The target is a bacterial protein containing the N-terminal domain of the transcription regulator BetR.

Target sequence: MNTTLLKSQIILSNKRIPEIANELGISKSAFYRKLRGDSEFTRQEISKIINLLNLSVETAMAIFFNEKVSNKTLN

The site spans helical residues, including Lys7, Ile10, Ile11, Leu12, Ile17, Lys28, Tyr32, Leu35 and Arg36, and a loop formed by Asn14, Lys15 and Arg16. The binder is an antibody Fv with a heavy and a light chain.

Starting design: VH: QVQLVQSGAEVKKPGASVKVSCKAFGYTFTDYLIHWVRQAPGQGLEWVGWIGAESGFTNYAQKFQGRVTMTRDTSISTAYMELSRLRSDDTAVYYCARSLVQDTRFDIWGQGTMVTVSS VL: DIQMTQSPSSVSASVGDRVTIACRASESLANPVNWYQQRPGKAPQLLIYATSKLASGVPSRFSGSGSGTDFTLTINSLQPEDFATYYCQQDDYGHITFGGGTKLEIK

Binder residues are labelled heavy or light, and numbering is sequential along each chain. Every structure and every effect on binding described here comes from computation, and none is measured. Each design is built on the current lead, initially the starting design, and compared with it.

## Design 1

Q: Light Tyr93 packs against target Lys7, Ile10, Ile17, Tyr32 and Leu35, while light Gly94 grazes target Ile11. What happens to affinity on changing light tyrosine 93 to phenylalanine and light glycine 94 to tyrosine?

A: Predicted affinity falls, and the lead stays. No reliable pose emerges. The lost hydroxyl or the bulk added next door could be responsible.

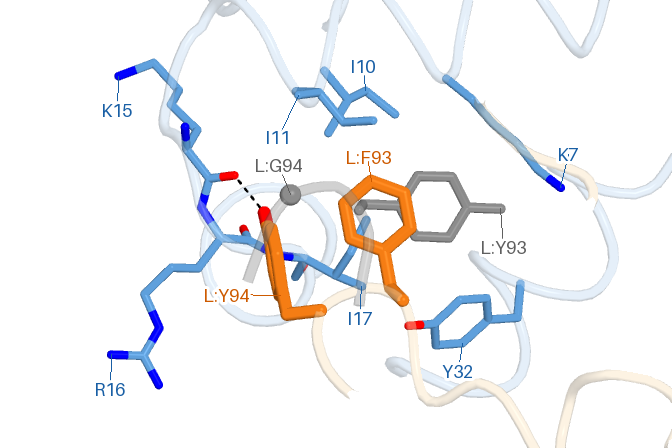
Light tyrosine 93 to phenylalanine and glycine 94 to tyrosine near target Ile11 and Tyr32, with old side chains gray, new ones orange and target residues blue. The close-ups each come from a single predicted structure, whose polar contacts are dashed; the text counts only contacts that most of the models share.

## Design 2

Q: Heavy Gly52 brushes target Asn75, heavy Phe57 rests on target Leu12, and light Tyr93 lies against the target's helices. How would changing heavy glycine 52 to asparagine, heavy phenylalanine 57 to leucine and light tyrosine 93 to aspartate affect engagement?

A: It weakens predicted engagement, and the binder cannot be placed with confidence. A carboxylate may suit the largely nonpolar surroundings of light 93 poorly, though no substitution is isolated.

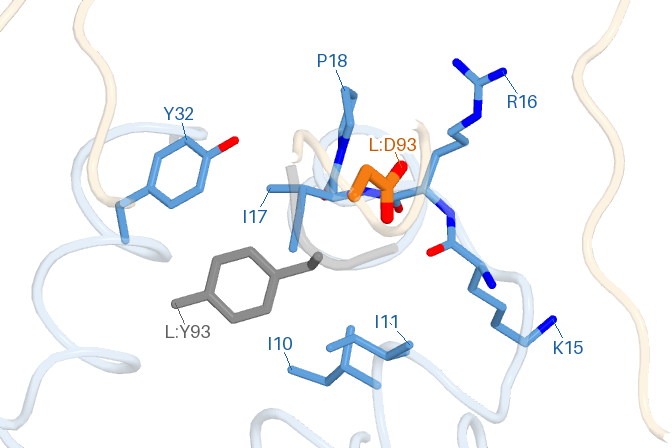
Light tyrosine 93 to aspartate, overlaid on the lead's pose near target Ile10, Ile17 and Tyr32.

## Design 3

Q: Does changing only light tyrosine 93 to arginine, amid target Lys7, Ile10, Ile17, Tyr32 and Leu35, strengthen the binder's hold?

A: No, predicted binding gets weaker, with no dependable pose. Arginine probably cannot reproduce the ring's packing, and it brings positive charge to an already basic site.

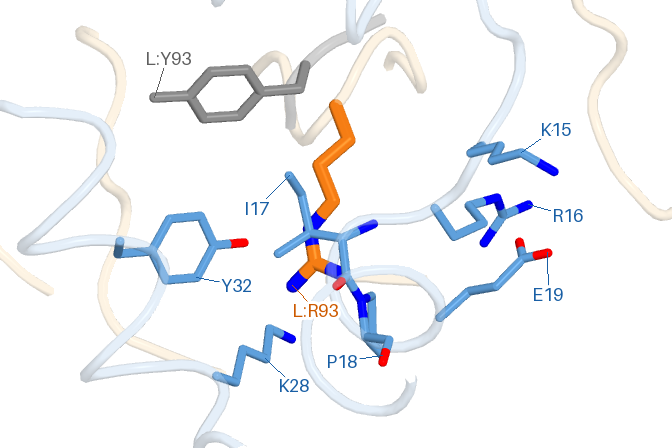
Light tyrosine 93 to arginine, overlaid on the lead's pose near target Arg16, Ile17 and Tyr32.

## Design 4

Q: Heavy Glu54 touches target Asn75, and light His95 packs and hydrogen-bonds with target Arg16. What happens to affinity on changing heavy glutamate 54 to glutamine and light histidine 95 to tryptophan?

A: Computed affinity falls, and the pose is uncertain. Tryptophan may be too large here, or losing a negative charge may reduce attraction to the target.

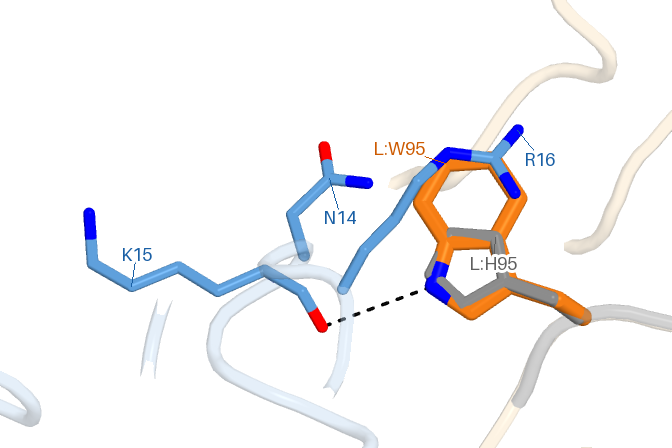
Light histidine 95 to tryptophan beside target Asn14, Lys15 and Arg16.

## Design 5

Q: The backbone of heavy Asp31 hydrogen-bonds to target Asn75, and light Asp92 hydrogen-bonds to target Tyr32. How would changing heavy aspartate 31 to asparagine and light aspartate 92 to isoleucine affect engagement?

A: Modelled engagement weakens, leaving no clear pose. The light substitution is the likelier cause, since isoleucine's side chain cannot hydrogen-bond, whereas asparagine could keep a backbone contact.

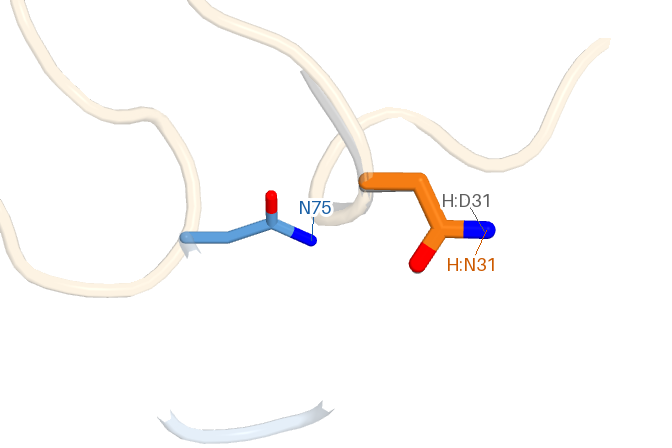
Heavy aspartate 31 to asparagine, overlaid on the lead's pose near target Asn75.

## Design 6

Q: Light Gly94 only just reaches target Ile11. Does changing light glycine 94 to aspartate strengthen the binder's hold?

A: No, binding is predicted to weaken, and no convincing pose forms. Together with design 1, this suggests that the loop needs glycine's small size or backbone freedom.

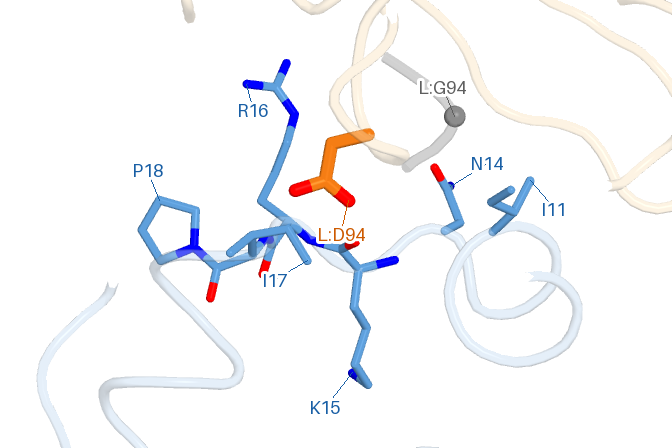
Light glycine 94 to aspartate, overlaid on the lead's pose near target Ile11, Asn14 and Arg16.

## Design 7

Q: Heavy Trp50 covers target Ile11 and Leu12, while light Asp92 and His95 hydrogen-bond to target Tyr32 and Arg16, respectively. What happens to affinity on changing heavy tryptophan 50 to valine, light aspartate 92 to isoleucine and light histidine 95 to valine?

A: Predicted affinity falls, so the starting design remains the current lead. The pose is unresolved, but reduced packing and lost hydrogen bonds could both contribute.

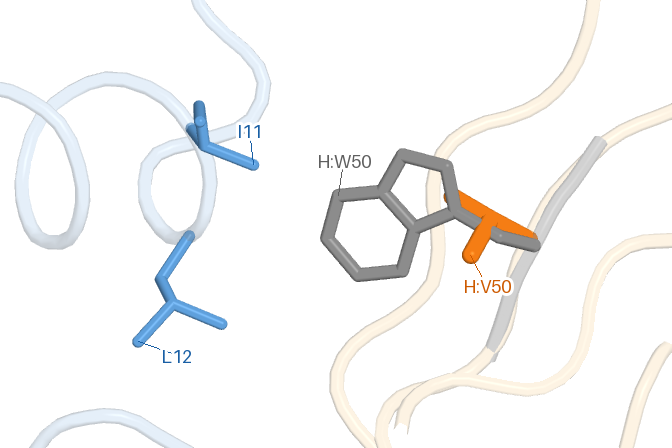
Heavy tryptophan 50 to valine, overlaid on the lead's pose near target Ile11 and Leu12.

## Design 8

Q: Heavy Gln102 touches target Thr4 and makes a backbone hydrogen bond to target Lys7, while light His95 engages target Arg16. How would changing heavy glutamine 102 to alanine and light histidine 95 to tyrosine affect engagement?

A: It strengthens predicted engagement, and this design becomes the current lead. Heavy Ala102 keeps the backbone bond and packs against target Lys7, which gains a salt bridge to light Asp91. Light Tyr95 lies against target Arg16 and hydrogen-bonds to the backbone of target Asn14. Heavy Glu54 and Val101 lose their packing with target Asn75. A better fit around the lysine or the loop may explain the gain, but neither substitution can be credited alone.

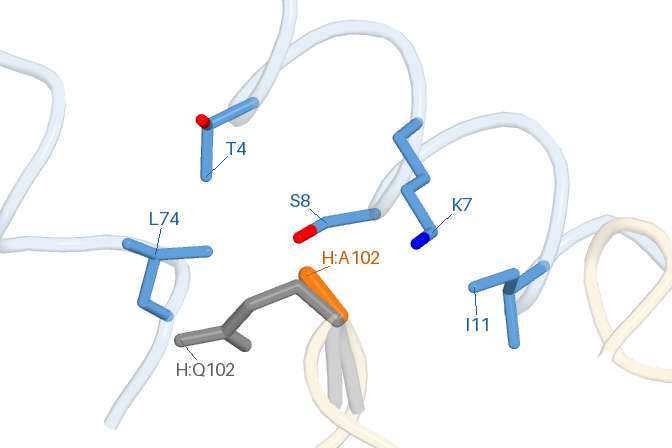
Heavy glutamine 102 to alanine near target Thr4, Lys7 and Ser8.

## Design 9

Q: Light Ala30 touches target Tyr32, light Thr51 has no lasting contact, and light Tyr95 meets target Asn14 and Arg16. Does changing light alanine 30 to aspartate, threonine 51 to asparagine and tyrosine 95 to leucine strengthen the hold?

A: No, computed binding gets weaker. Light Asp30 keeps the packing and adds a salt bridge to target Arg36, while light Asn51 makes no steady contact. Target Arg16 gains hydrogen bonds to heavy Asn59 and Tyr60, but loses its salt bridge to light Asp1 and scarcely meets light Leu95. That rearrangement may cost more than the new bonds repay.

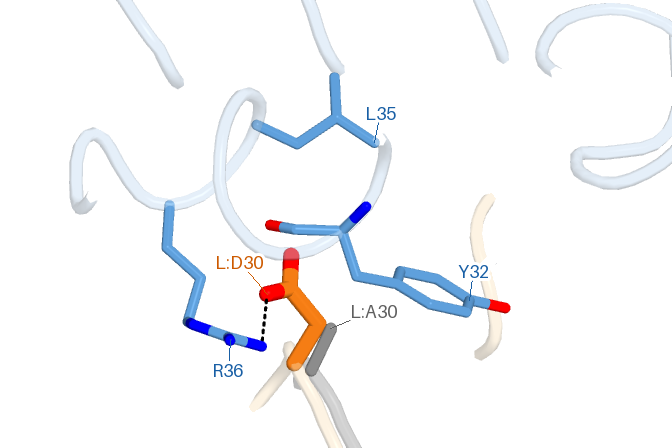
Light alanine 30 to aspartate near target Tyr32, Leu35 and Arg36.

## Design 10

Q: In the current lead, heavy Phe57 in CDR-H2 only skims target Leu12. What happens to affinity on changing heavy phenylalanine 57 to lysine?

A: Predicted affinity rises, and the substitution is carried forward. Heavy Lys57 packs against target Leu12, although the salt bridge between light Asp91 and target Lys7 drops out. Lysine's flexible hydrocarbon stem may reach the leucine more easily than a rigid ring does.

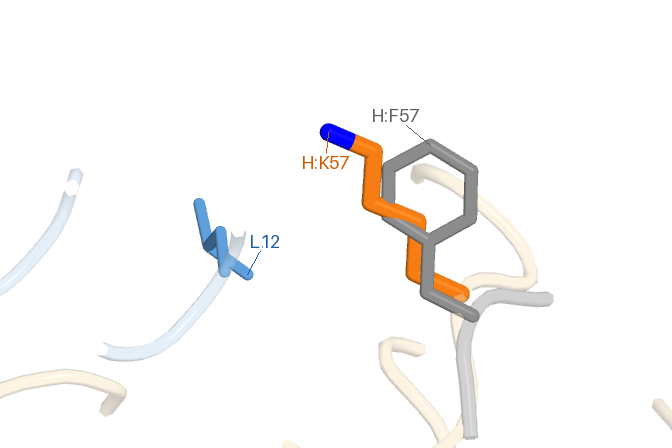
Heavy phenylalanine 57 to lysine beside target Leu12.

## Design 11

Q: Heavy Trp50 rests on target Ile11 and Leu12, and light Ala30 on target Tyr32. How would changing heavy tryptophan 50 to glutamate and light alanine 30 to glutamate affect engagement?

A: Modelled engagement weakens sharply, with no trustworthy pose. Replacing a broad ring with a charge beside nonpolar residues is a plausible cause, though the light substitution may contribute.

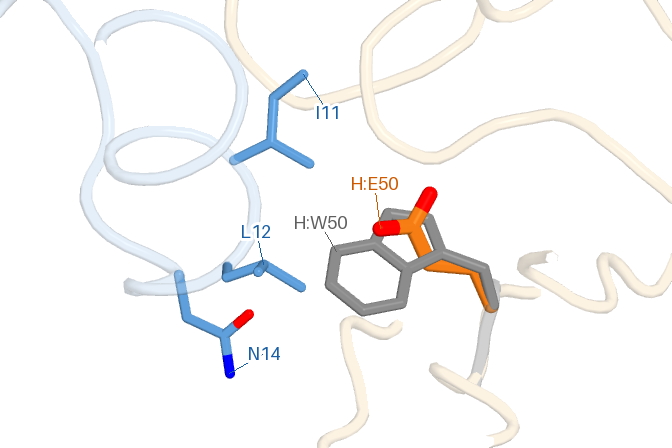
Heavy tryptophan 50 to glutamate, overlaid on the lead's pose near target Ile11, Leu12 and Asn14.

## Design 12

Q: Light Tyr95 bonds to the backbone of target Asn14 and leans on target Arg16. Does changing light tyrosine 95 to leucine alone strengthen the hold?

A: No, predicted binding stays roughly where it was, and the lead keeps tyrosine. Light Leu95 loses the hydrogen bond but retains the packing, and light Asp91 regains its salt bridge to target Lys7, perhaps compensating. The decline in design 9 therefore probably involves its other substitutions, although the lead has changed since.

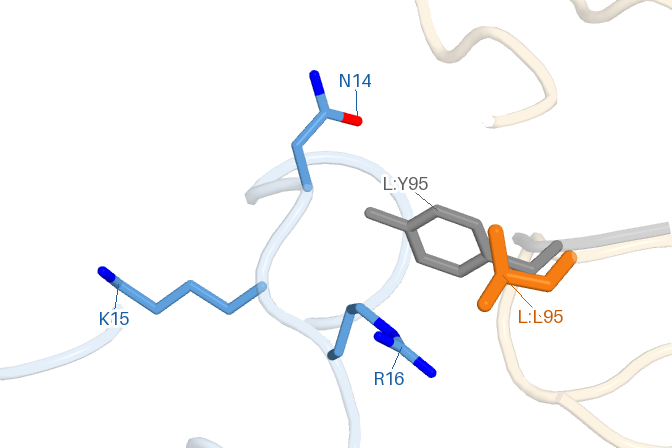
Light tyrosine 95 to leucine beside target Asn14, Lys15 and Arg16.

## Design 13

Q: Heavy Thr58 bonds through its backbone to target Asn14, light Asn31 hydrogen-bonds to target Lys7, and light Tyr93 packs against the target's helices. What happens to affinity on changing heavy threonine 58 to tyrosine, light asparagine 31 to tryptophan and light tyrosine 93 to leucine?

A: Computed affinity falls steeply. Heavy Tyr58 keeps the backbone bond. Light Trp31 trades its hydrogen bond for packing against target Lys7, Leu35 and Arg36. Light Leu93 gains target Ile11 but loses target Ile10 and Tyr32. The added nonpolar contact apparently cannot replace the original fit.

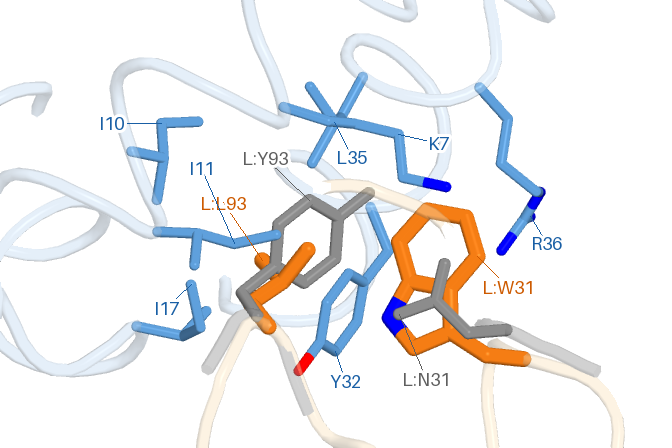
Light tyrosine 93 to leucine and asparagine 31 to tryptophan near target Lys7, Ile10, Tyr32 and Leu35.

## Design 14

Q: Light Asp92 in CDR-L3 hydrogen-bonds to target Tyr32. How would changing light aspartate 92 to arginine affect engagement?

A: It greatly weakens predicted engagement, and the binder finds no settled pose. Like isoleucine in designs 5 and 7, arginine removes a small, negative hydrogen-bond acceptor, which probably matters here. The basic site may also repel it.

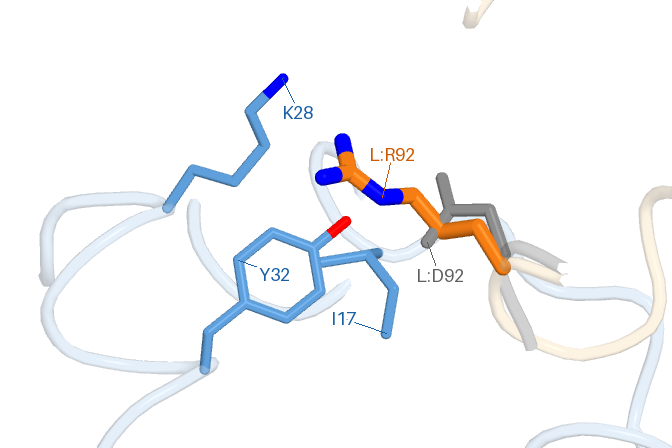
Light aspartate 92 to arginine, overlaid on the lead's pose near target Ile17, Lys28 and Tyr32.

## Design 15

Q: Heavy Val101 in CDR-H3 touches target Ser8, Ile11 and Leu12, while heavy Asp31 and Thr104 have no steady contact in the current lead. Does changing heavy aspartate 31 to glutamine, valine 101 to phenylalanine and threonine 104 to proline strengthen the hold?

A: Yes, it strengthens predicted binding, and all three substitutions join the lead. Heavy Phe101 meets the same residues as valine, while heavy Gln31 and Pro104 make no lasting contact. Heavy Lys57 gains hydrogen bonds to target Asn14 and the backbone of target Leu12, and heavy Asn59 switches from packing to hydrogen bonding with target Asn14. Packing is lost between heavy Trp50 and target Leu12, and between light Ala30 and target Tyr32. Phenylalanine may cover the helix better and proline may stiffen the loop, but neither is tested alone.

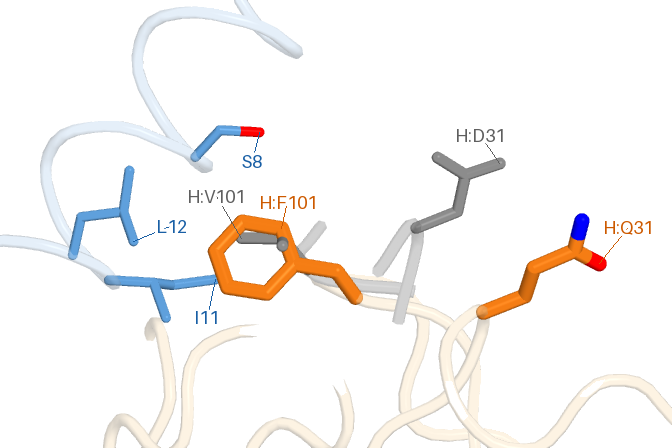
Heavy valine 101 to phenylalanine and aspartate 31 to glutamine, with target Ser8, Ile11 and Leu12.

## Design 16

Q: Heavy Asn59 bonds to target Asn14, light Leu29 grazes target Arg36, and light Tyr93 contacts target Lys7, Ile10, Ile17 and Leu35. What happens to affinity on changing heavy asparagine 59 to aspartate, light leucine 29 to isoleucine and light tyrosine 93 to alanine?

A: Predicted affinity drops markedly, without a reliable pose. Alanine probably leaves the ring's space unfilled, though the other substitutions could add to the loss.

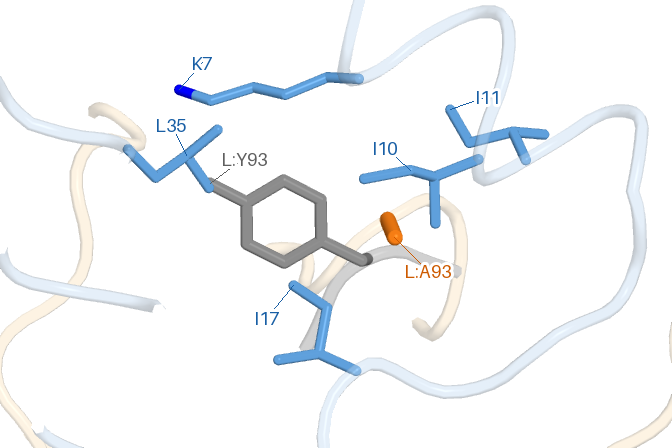
Light tyrosine 93 to alanine among target Lys7, Ile10, Ile17 and Leu35.

## Design 17

Q: In the current lead, light Asp91 forms a salt bridge with target Lys7. How would changing light aspartate 91 to threonine affect engagement?

A: Computed engagement becomes much weaker, and the pose is uncertain. Lost charge pairing is the likely reason. Because the bridge comes and goes among designs, aspartate may also help through general attraction or loop shape.

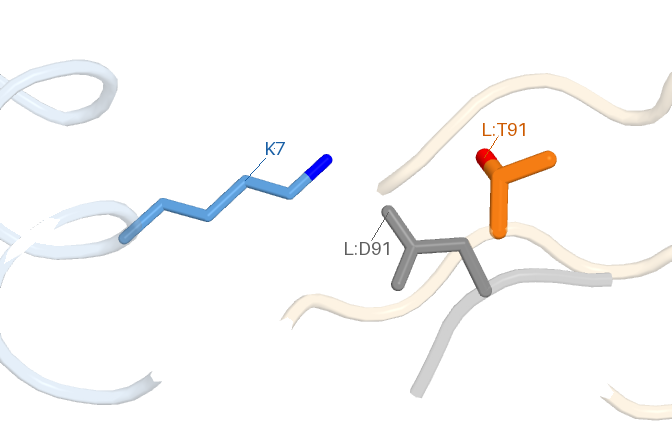
Light aspartate 91 to threonine, overlaid on the lead's pose near target Lys7.

## Design 18

Q: Light Ala30 in CDR-L1 now only brushes target Tyr32, Leu35 and Arg36, and the backbone of heavy Thr58 bonds to target Asn14. Does changing heavy threonine 58 to asparagine and light alanine 30 to arginine strengthen the hold?

A: No, predicted binding gets far weaker, with no clear pose. Designs carrying either charge at light 30 fare worse, so crowding may matter more than sign, but each also carries other substitutions.

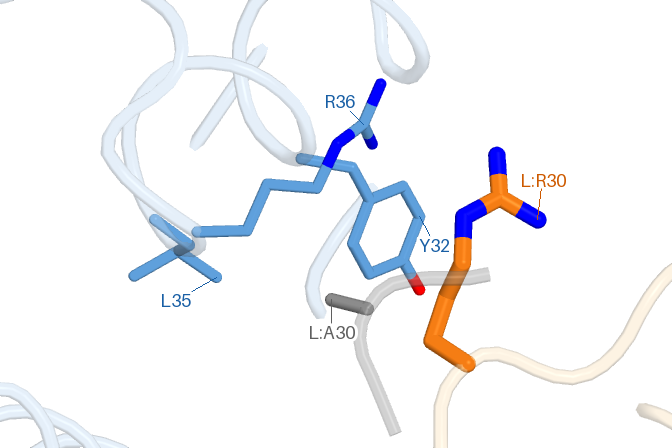
Light alanine 30 to arginine near target Tyr32, Leu35 and Arg36.

## What the predictions favor

Design 15 is the best overall and is predicted to bind far better than the start. It carries heavy Gln31, Lys57, Phe101, Ala102 and Pro104, together with light Tyr95.

Final sequence: VH: QVQLVQSGAEVKKPGASVKVSCKAFGYTFTQYLIHWVRQAPGQGLEWVGWIGAESGKTNYAQKFQGRVTMTRDTSISTAYMELSRLRSDDTAVYYCARSLFADPRFDIWGQGTMVTVSS VL: DIQMTQSPSSVSASVGDRVTIACRASESLANPVNWYQQRPGKAPQLLIYATSKLASGVPSRFSGSGSGTDFTLTINSLQPEDFATYYCQQDDYGYITFGGGTKLEIK

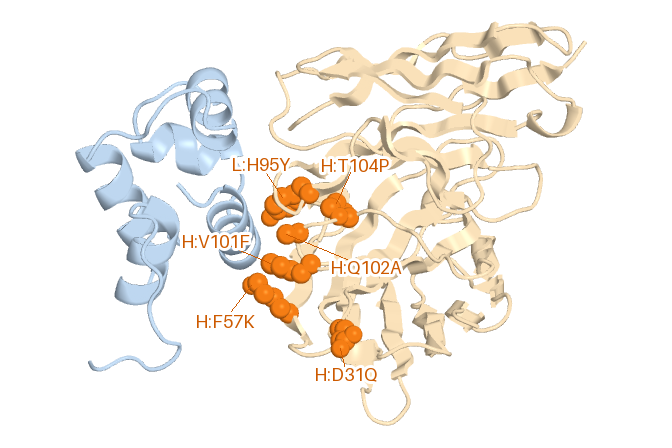
The whole final complex, with the target pale blue, the binder pale orange and side chains that differ from the start as orange spheres.

The predictions favor an interface built around light CDR-L3: Asp91 paired with target Lys7, Asp92 bonded to target Tyr32, Tyr93 against the target's nonpolar patch, and a small Gly94. Light 95 accepts tyrosine or leucine against target Arg16. Nearby, light Asp1 and Glu27 pair with target Arg16 and Lys28, and light Asn31 and Ser28 hydrogen-bond to target Lys7 and Arg36, respectively.

On the heavy chain, the favored arrangement sets aromatic rings at 50 and 101 against target Ile11, alanine at 102 against target Lys7, and lysine at 57 along target Leu12. Heavy 57 to 59 supply hydrogen bonds to target Asn14.

Single substitutions argue against giving up either light CDR-L3 aspartate, or placing arginine at light 93 or aspartate at light 94. Combined substitutions suggest, less firmly, avoiding other replacements of light Tyr93, the loss of heavy Trp50, and larger, charged side chains at light 30.